Engineer: A phenylalanine sits in a loop just beyond a helix on our target, a DUF1659 domain-containing protein from Planococcaceae. The binder is an antibody Fv facing that helix.

Target sequence: MAFSDFKNASIRCTYDNGLDANGKTKRKFKSYHNVKETAAAEGIFETAAILTNFGSKTLLDVEKQSAVTIYQ

Starting Fv: VH: EVQLVQSGAEVKKPGESLKISCKGSGYDFDFRPIGWVRQMPGKGLEWMGYILILFDLSRYSEKFKVQVTISADKSISTAYLQWSSLKASDTAMYYCARLILGPGYSLGLDVWGQGTLVTVSS VL: DIVMTQTPLSLSVTPGQPASISCRSSQSLLNKNGYSLLHWYLQKPGQSPQLLIYEASNRFSGVPDRFSGSGSGTDFTLKISRVEAEDVGVYYCMQGSPSSLTFGQGTKVEIK

The two are predicted to dock like this:
């Protein structure tokens, strides 16, 4: 029998970083660590929205990335 | 009920360090920034800066940028305002307040702590 | 920083009469989506400030309807339709731009 426990979570923001030579969107990523397991989407998005208003880049995506430990 | 409870009044001498606290309860502390406001005796309100607790990222007004440090400890739902070397001119009431992002993406201060009076005198 | 200028700095009002406070910003507070990033606070004697009006014209929860806000861009007004004894204190406007927040100097409202 195997078990899983929460290990950590982080938030990754993806920004528009202009176009490449072929006209395809280049992307820039910024990660924020030590996020609680229970972090809700609304709070995450509001915080990312505050940060986006500082910069000139357009926010394309916000992801919560979670890791678990698997063991017996 | 949402509350911000600040640490008690402080009497200090110039050159001493100080760290005052602001503890949040009744809401998910990590998801709302905490800001700090100074009110010198008989004067108006001055914005000092804030911390995006979820991301551990502090922003300061230009006046206070090198004067203070804003930090937080998520594990105990507490934000801090800190001086490494106090001056007599730091004598003031200090409020913490919870920031909320309005529909227009404006920052407002919807819940305030009771204030911490800091007196710095020789 | 955006400078916020309040007039008058002091106001003495007969109970039951209206009061009006002006706030002007050094730059437009109107954002791309048509919202004005202007808030009003009241600090009653011996108390912490409390939010009254957000985004120029919206009353915060529990705020009596005798308080109203108006204006856009650079010129904003807080009106109290009938001043009551509990309305005494210092009123502040604040611009709520995410890059930097600034308060007006405050307007002291007293009952005469």
């Amino acid at each position: 029998m195997a078990f899983s426990d929460f290990k950590n979570a982080s938030i990754r923001c993806t920004y528009d970083n202009g176009l490449d030579a072929n006209g395809k969107t280049k992307r820039k990523f910024k990660s924020y660590h030590n996020v609680k397991e229970t972090a809700a989407a609304e709070g995450i998005f509001e915080t990312a929205a505050i940060l986006t208003n500082f910069g000139s880049k357009t926010l394309l995506d916000v992801e919560k990335q979670s890791a678990v430990t698997i063991y017996q | 009920e949402v509350q911000l409870v600040q640490s008690g009044a402080e009497v200090k001498k110039p050159g001493e360090s100080l760290k005052i606290s602001c503890k949040g309860s009744g809401y998910d502390f990590d998801f709302r920034p905490i800001g700090w406001v100074r009110q010198m005796p008989g004067k108006g309100l001055e914005w000092m800066g804030y911390i995006l607790i979820l991301f551990d990222l502090s922003r300061y007004s230009e006046k206070f940028k090198v004067q203070v440090t804003i930090s937080a400890d998520k594990s105990i739902s507490t934000a801090y305002l800190q001086w490494s070397s106090l001056k007599a001119s730091d004598t003031a009431m200090y409020y913490c307040a919870r920031l909320i992002l309005g529909p227009g993406y404006s920052l407002g201060l919807d819940v305030w702590g009771q204030g911490t009076l800091v007196t710095v005198s020789s | 920083d955006i400078v916020m200028t309040q007039t008058p700095l002091s106001l003495s009002v007969t109970p039951g009469q209206p009061a009006s406070i002006s706030c002007r910003s050094s730059q437009s507070l109107l954002n791309k989506n048509g919202y004005s990033l202007l808030h009003w606070y009241l600090q009653k004697p011996g108390q912490s400030p409390q939010l009254l009006i957000y985004e120029a014209s919206n009353r915060f929860s529990g705020v009596p309807d005798r308080f109203s806000g108006s204006g856009s861009g650079t010129d904003f007004t807080l009106k109290i339709s009938r001043v009551e004894a509990e309305d005494v204190g210092v009123y502040y406007c604040m611009q709520g731009s995410p890059s930097s927040l600034t308060f007006g100097q405050g307007t002291k409202v007293e009952i005469k």

How do they meet?

Analyst: Every structure and binding outcome here is a computed prediction, not a measurement. H: and L: mark the binder's heavy and light chains, each numbered sequentially, and target residues have no prefix.

In CDR-H2, H:Leu52, H:Leu54, H:Phe55 and H:Leu57 cover the helix around Thr47 and Leu51. CDR-H3 meets Ala49 and Ile50, H:Asp30 forms a salt bridge with Lys36, and H:Arg59 rests against that phenylalanine, Phe54.

Engineer: The first trial is H:L54K. Is it a stronger or weaker binder than the parent sequence?

Analyst: Weaker, by prediction. The leucine lies against Ile44 and Thr47, and with lysine there is no reliable placement of the binder. Burying a charge on this largely nonpolar patch is probably costly, and the parent sequence stays.

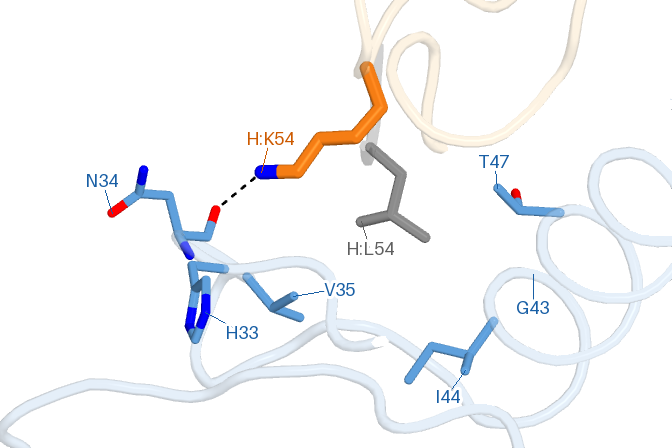
H:L54K is shown near Ile44 and Thr47, with the old side chain gray, the new one orange and target residues blue. Dashes in these pictures mark polar contacts in a single prediction; the discussion ignores those that don't recur across predictions.

Engineer: Rate H:P33V, H:L54Q, H:L57G and H:R59Y together as positive, negative or null for affinity.

Analyst: Negative, the predictions suggest, so they are dropped. The original residues touch Ile50, Ile44, Thr47, Leu51 and Phe54, while the variant's contacts are uncertain. Losing leucine packing could explain it, but no mutation is isolated.

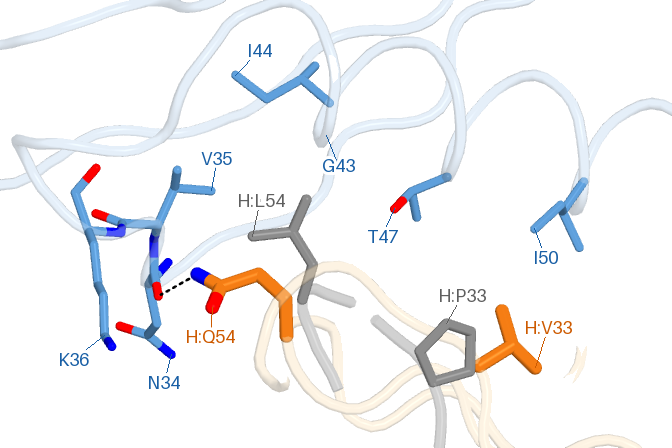
H:L54Q and H:P33V are shown with Ile44, Thr47 and Ile50.

Engineer: Explain what H:D30N, H:F31L, H:Y105R and H:S106A do to binding.

Analyst: They leave predicted binding about unchanged and are not kept. The Lys36 salt bridge goes, as does the hydrogen bond from H:Lys74 to the Asn34 backbone, and H:Arg105 only grazes Ala49. However, H:Leu31 gains a backbone hydrogen bond to Thr47, while H:Tyr50 and H:Leu52 reach Phe54. The gains may offset the losses.

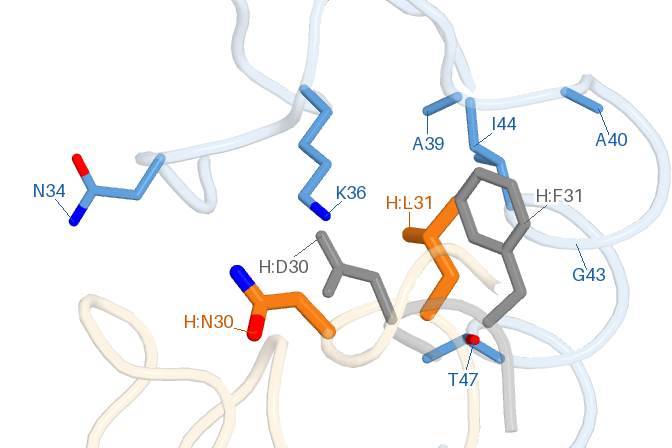
H:F31L and H:D30N are shown with Lys36, Ala39, Gly43 and Thr47.

Engineer: Does H:F31P make a stronger or weaker binder?

Analyst: A stronger one, as modelled, and it becomes the parent sequence. The CDR-H1 phenylalanine touches Ala39, Ala40 and Gly43. Proline keeps only Gly43, while H:Phe55 gains Ala48. Proline restricts the backbone, so it may hold the loop in a shape that seats the binder better.

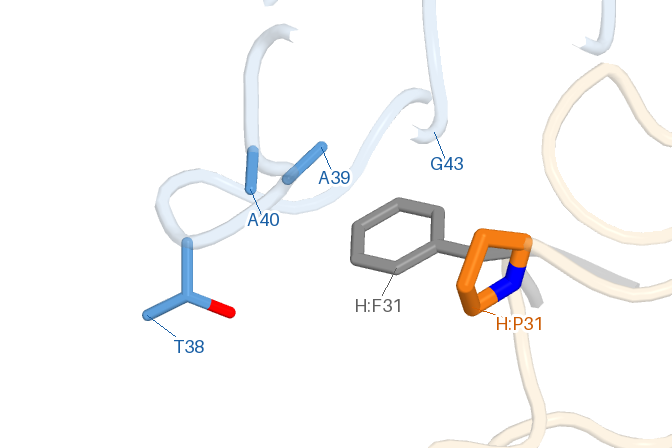
H:F31P is shown with Ala39, Ala40 and Gly43.

Engineer: How would you rate H:L101F for affinity?

Analyst: Negative in the predictions, so leucine stays. This CDR-H3 position lies against Ile50, and phenylalanine keeps that contact while adding Glu46. A bulky nonpolar ring may be a poor neighbour for a carboxylate, since it shields the charge from water without offering a hydrogen bond.

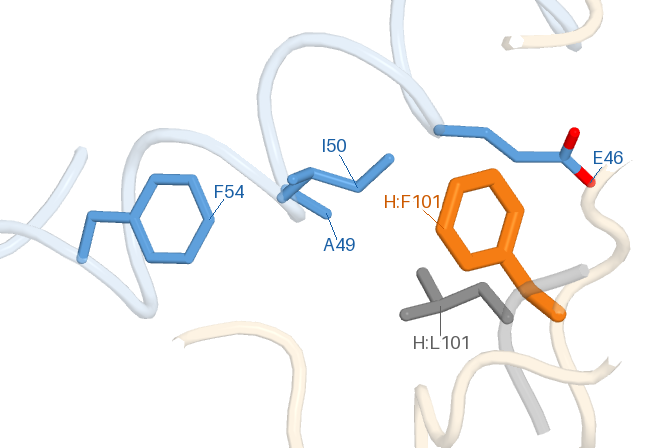
H:L101F is shown with Glu46 and Ile50.

Engineer: What do H:D30E, H:F55S, H:L101K and H:L107V do to binding?

Analyst: They are predicted to impair it severely and are discarded. In the parent sequence, H:Phe55 nestles among Ile11, Tyr32, Thr47, Ala48 and Leu51, both leucines meet Ile50, and H:Asp30 pairs with Lys36. No dependable complex emerges for the variant, plausibly because so much hydrophobic surface is removed.

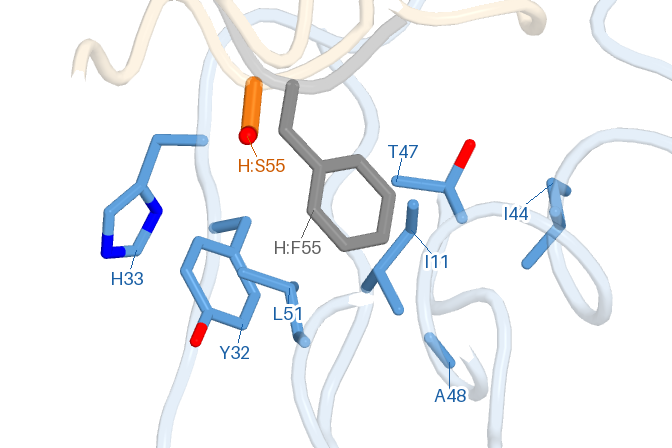
H:F55S is shown with Ile11, Tyr32, Thr47, Ala48 and Leu51.

Engineer: Is H:F55N with L:S99L stronger or weaker than the parent sequence?

Analyst: It is expected to be weaker and is not retained. Asparagine only skims the area the ring fills, losing Ile11 and Ala48, and H:Leu57 leaves Leu51. L:Leu99 makes a new contact with Asn53, but that apparently cannot make up for the lost packing.

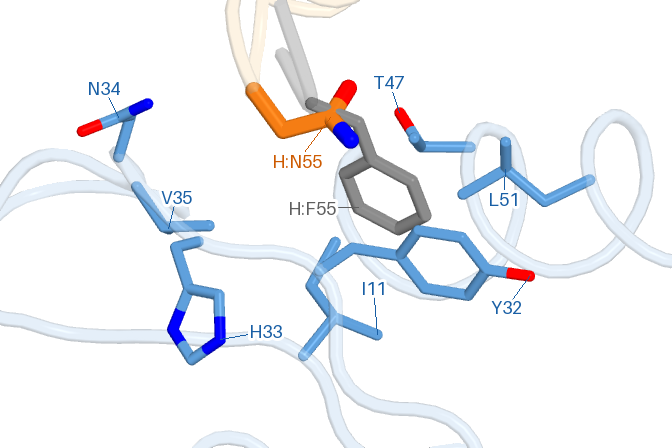
H:F55N is shown with Ile11, Tyr32, Thr47 and Leu51.

Engineer: Rate the pair H:L52I and H:L57R.

Analyst: Strongly negative for predicted affinity, so both leucines stay. H:Leu52 lies across Thr47, Ile50 and Leu51, and H:Leu57 meets Tyr32 and Leu51. The variant cannot be placed with confidence. Arginine's charge may suit this surface poorly, and isoleucine's branch near the backbone may spoil the fit.

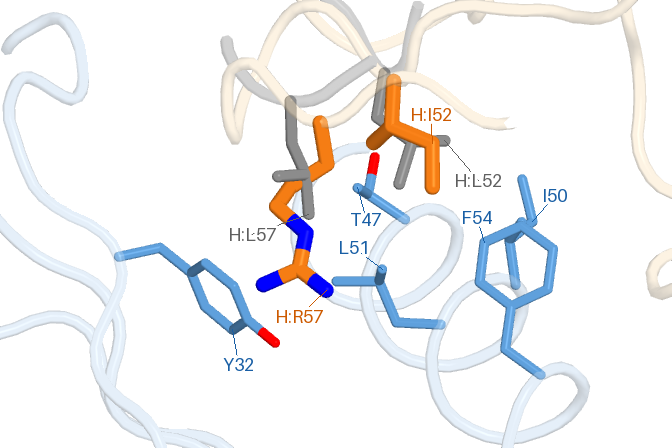
H:L52I and H:L57R are shown with Tyr32, Thr47, Ile50 and Leu51.

Engineer: Explain what H:L52I does when paired with H:R59L instead.

Analyst: That pair impairs computed binding and is dropped too. H:Arg59 only brushes Leu51 in the parent sequence, and the new arrangement is again unresolved. The shared H:L52I is a reasonable suspect, although neither trial tests it alone.

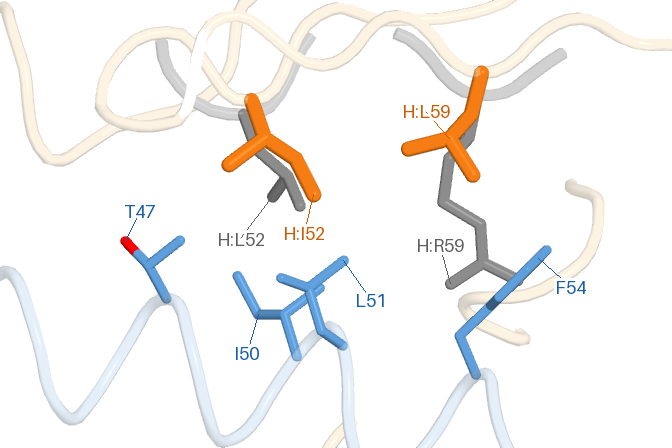
H:L52I and H:R59L are shown with Thr47, Ile50, Leu51 and Phe54.

Engineer: Is a variant with H:R32L, H:L57G, H:Y105P and L:P98L stronger or weaker?

Analyst: Far weaker, by prediction, so the parent sequence stands. Beforehand, H:Arg32 forms a salt bridge with Glu46, H:Leu57 touches Tyr32 and Leu51, and H:Tyr105 and L:Pro98 both meet Phe54. Afterwards there is no trustworthy binding geometry. With so much of the interface altered, the blame cannot be divided.

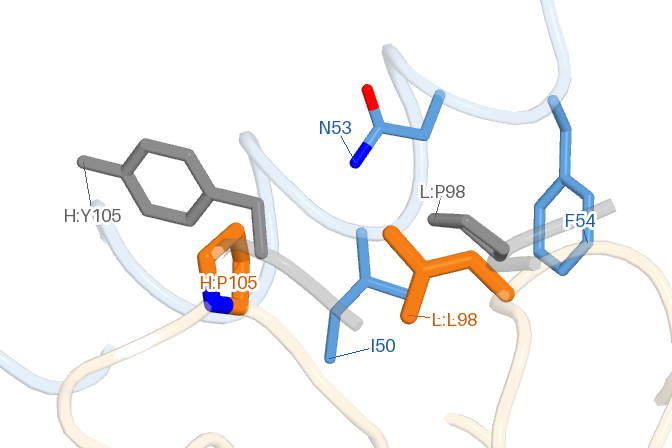
L:P98L and H:Y105P are shown with Ile50, Asn53 and Phe54.

Engineer: Are L:S36T and L:L37Y positive, negative or null for affinity?

Analyst: Null, most likely, on these predictions, and the pair is not carried forward. Neither CDR-L1 position holds a consistent contact with the target before or after, which fits the lack of effect.

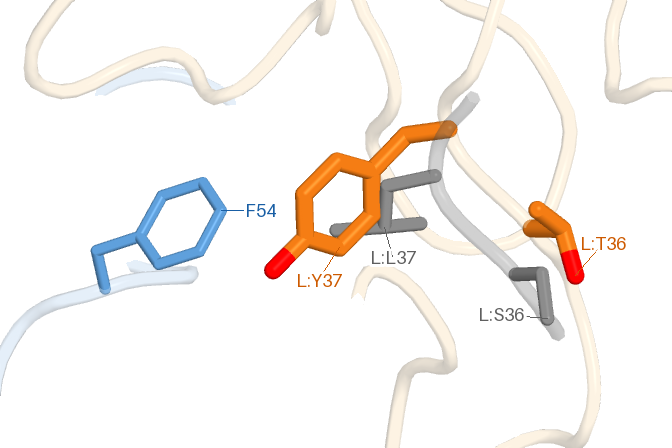
L:L37Y and L:S36T are shown with Phe54.

Engineer: What happens to binding with H:L99N and H:L101H?

Analyst: The pair enhances modelled binding and joins the parent sequence. H:His101 trades leucine's contact with Ile50 for packing and a hydrogen bond with Glu46, and H:Asn99 comes into light contact with Ile50. H:Tyr105 gains Glu46 and a backbone hydrogen bond to Asn53, and H:Leu107 reaches Phe54. The H:Arg32 salt bridge and some CDR-H2 packing are lost.

Histidine may give Glu46 the polar partner that phenylalanine cannot. Still, it shares the credit with H:L99N, and the earlier set containing lysine here cautions against assuming that any polar residue will do.

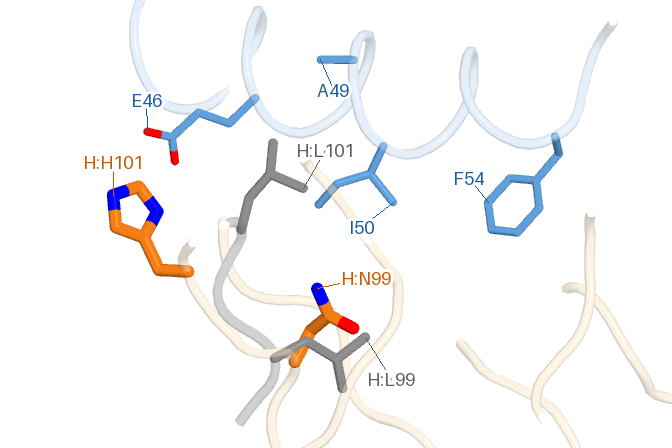
H:L101H and H:L99N are shown with Glu46 and Ile50.

Engineer: Do H:L107I, L:L30V, L:N31S and L:L37Y make a stronger or weaker binder?

Analyst: Stronger, as computed, and all are carried forward. L:Ser31 and L:Tyr37 now lie against Phe54, L:Lys32 meets Asn53, and L:Pro98 gains Ile50. H:Ile107 gives up Phe54 and only grazes Ile50, H:Tyr105 loses its bond to Asn53, and L:Val30 makes no lasting contact.

The light chain seems to take over the grip on Phe54. L:Tyr37 makes no such contact in its earlier trial, so its role probably depends on the surrounding residues.

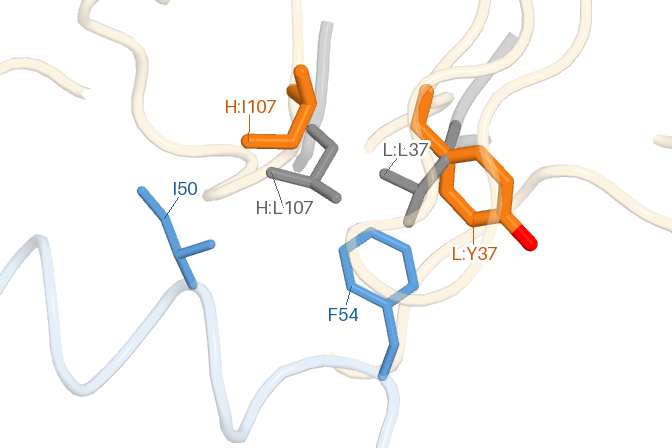
H:L107I and L:L37Y are shown with Ile50 and Phe54.

Engineer: Rate H:F55Y, H:Y105S, L:N33M and L:P98V for affinity.

Analyst: Strongly negative in the predictions, so none is kept. H:Tyr55 preserves the ring's contacts and adds hydrogen bonds to the backbones of Ile44 and Ala48. H:Ser105 gains a backbone hydrogen bond to Asn53 but loses tyrosine's packing against Phe45, Glu46, Ala49 and Ile50. L:Val98 loses Ile50 and scarcely reaches Phe54, and L:Met33 loses a faint contact with Asn53. The lost packing probably outweighs the added bonds.

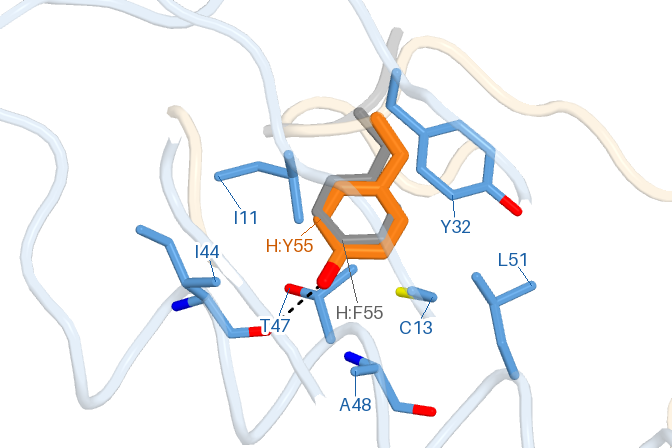
H:F55Y is shown with Ile11, Tyr32, Ile44 and Ala48.

Engineer: Explain what L:F60A does to binding.

Analyst: It leaves expected binding essentially unchanged and is not adopted. Neither side chain at this CDR-L2 position engages the target. Elsewhere, L:Asn33 gains a hydrogen bond to Asn53 and H:Leu54 loses Gly43, with no evident net effect.

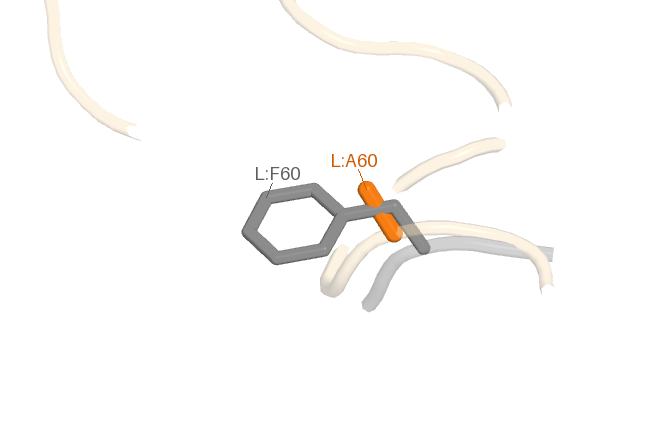
L:F60A is shown with no target residue close enough to draw.

Engineer: Is L:S31T stronger or weaker than the parent sequence?

Analyst: Neither: it is predicted to be about on par, so serine stays. Both small hydroxyl side chains touch Phe54. The hydrogen bond from L:Asn33 to Asn53 appears again, without clear benefit.

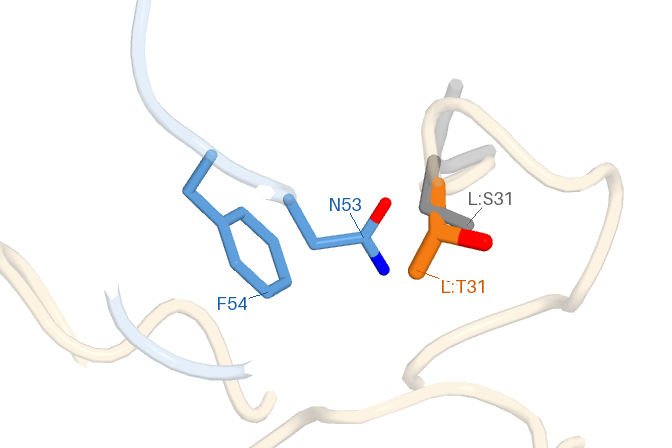
L:S31T is shown with Asn53 and Phe54.

Engineer: Which design is best overall?

Analyst: The one carrying H:F31P, H:L99N, H:L101H, H:L107I, L:L30V, L:N31S and L:L37Y. Its predicted binding is far better than the starting design's, with moderate confidence in the interface.

Final Fv: VH: EVQLVQSGAEVKKPGESLKISCKGSGYDFDPRPIGWVRQMPGKGLEWMGYILILFDLSRYSEKFKVQVTISADKSISTAYLQWSSLKASDTAMYYCARNIHGPGYSIGLDVWGQGTLVTVSS VL: DIVMTQTPLSLSVTPGQPASISCRSSQSLVSKNGYSYLHWYLQKPGQSPQLLIYEASNRFSGVPDRFSGSGSGTDFTLKISRVEAEDVGVYYCMQGSPSSLTFGQGTKVEIK

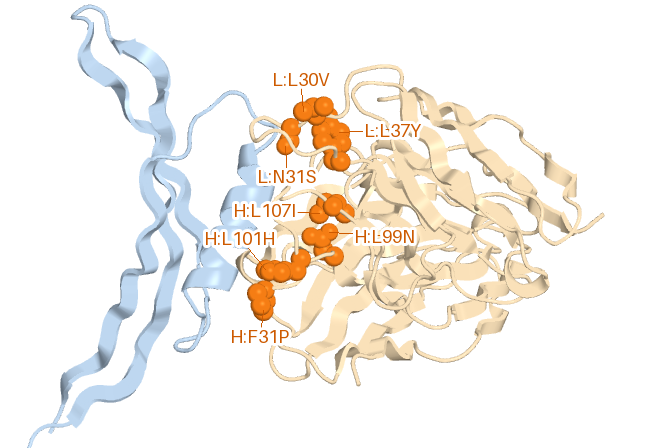
The final complex is shown with the target pale blue, the binder pale orange and side chains that differ from the start as orange spheres.

Engineer: What does this target want from a binder?

Analyst: The predictions favor hydrophobic cover along the helix. That means an aromatic ring like H:Phe55 between Ile11, Tyr32 and Leu51, supported by H:Leu52, H:Leu54 and H:Leu57, plus H:Tyr105 across Phe45, Ala49 and Ile50. Compact H:Pro31 suits the spot by Gly43, while L:Ser31, L:Tyr37 and L:Pro98 gather around Phe54.

They also favor matched polar partners: H:Asp30 for Lys36, H:His101 for Glu46, and H:Lys74 and L:Lys32 for the target's backbone.

They argue against lysine in place of H:Leu54, phenylalanine in place of H:His101, and small polar replacements for the contacting aromatic rings. That last warning is less certain, because it rests on combined mutations.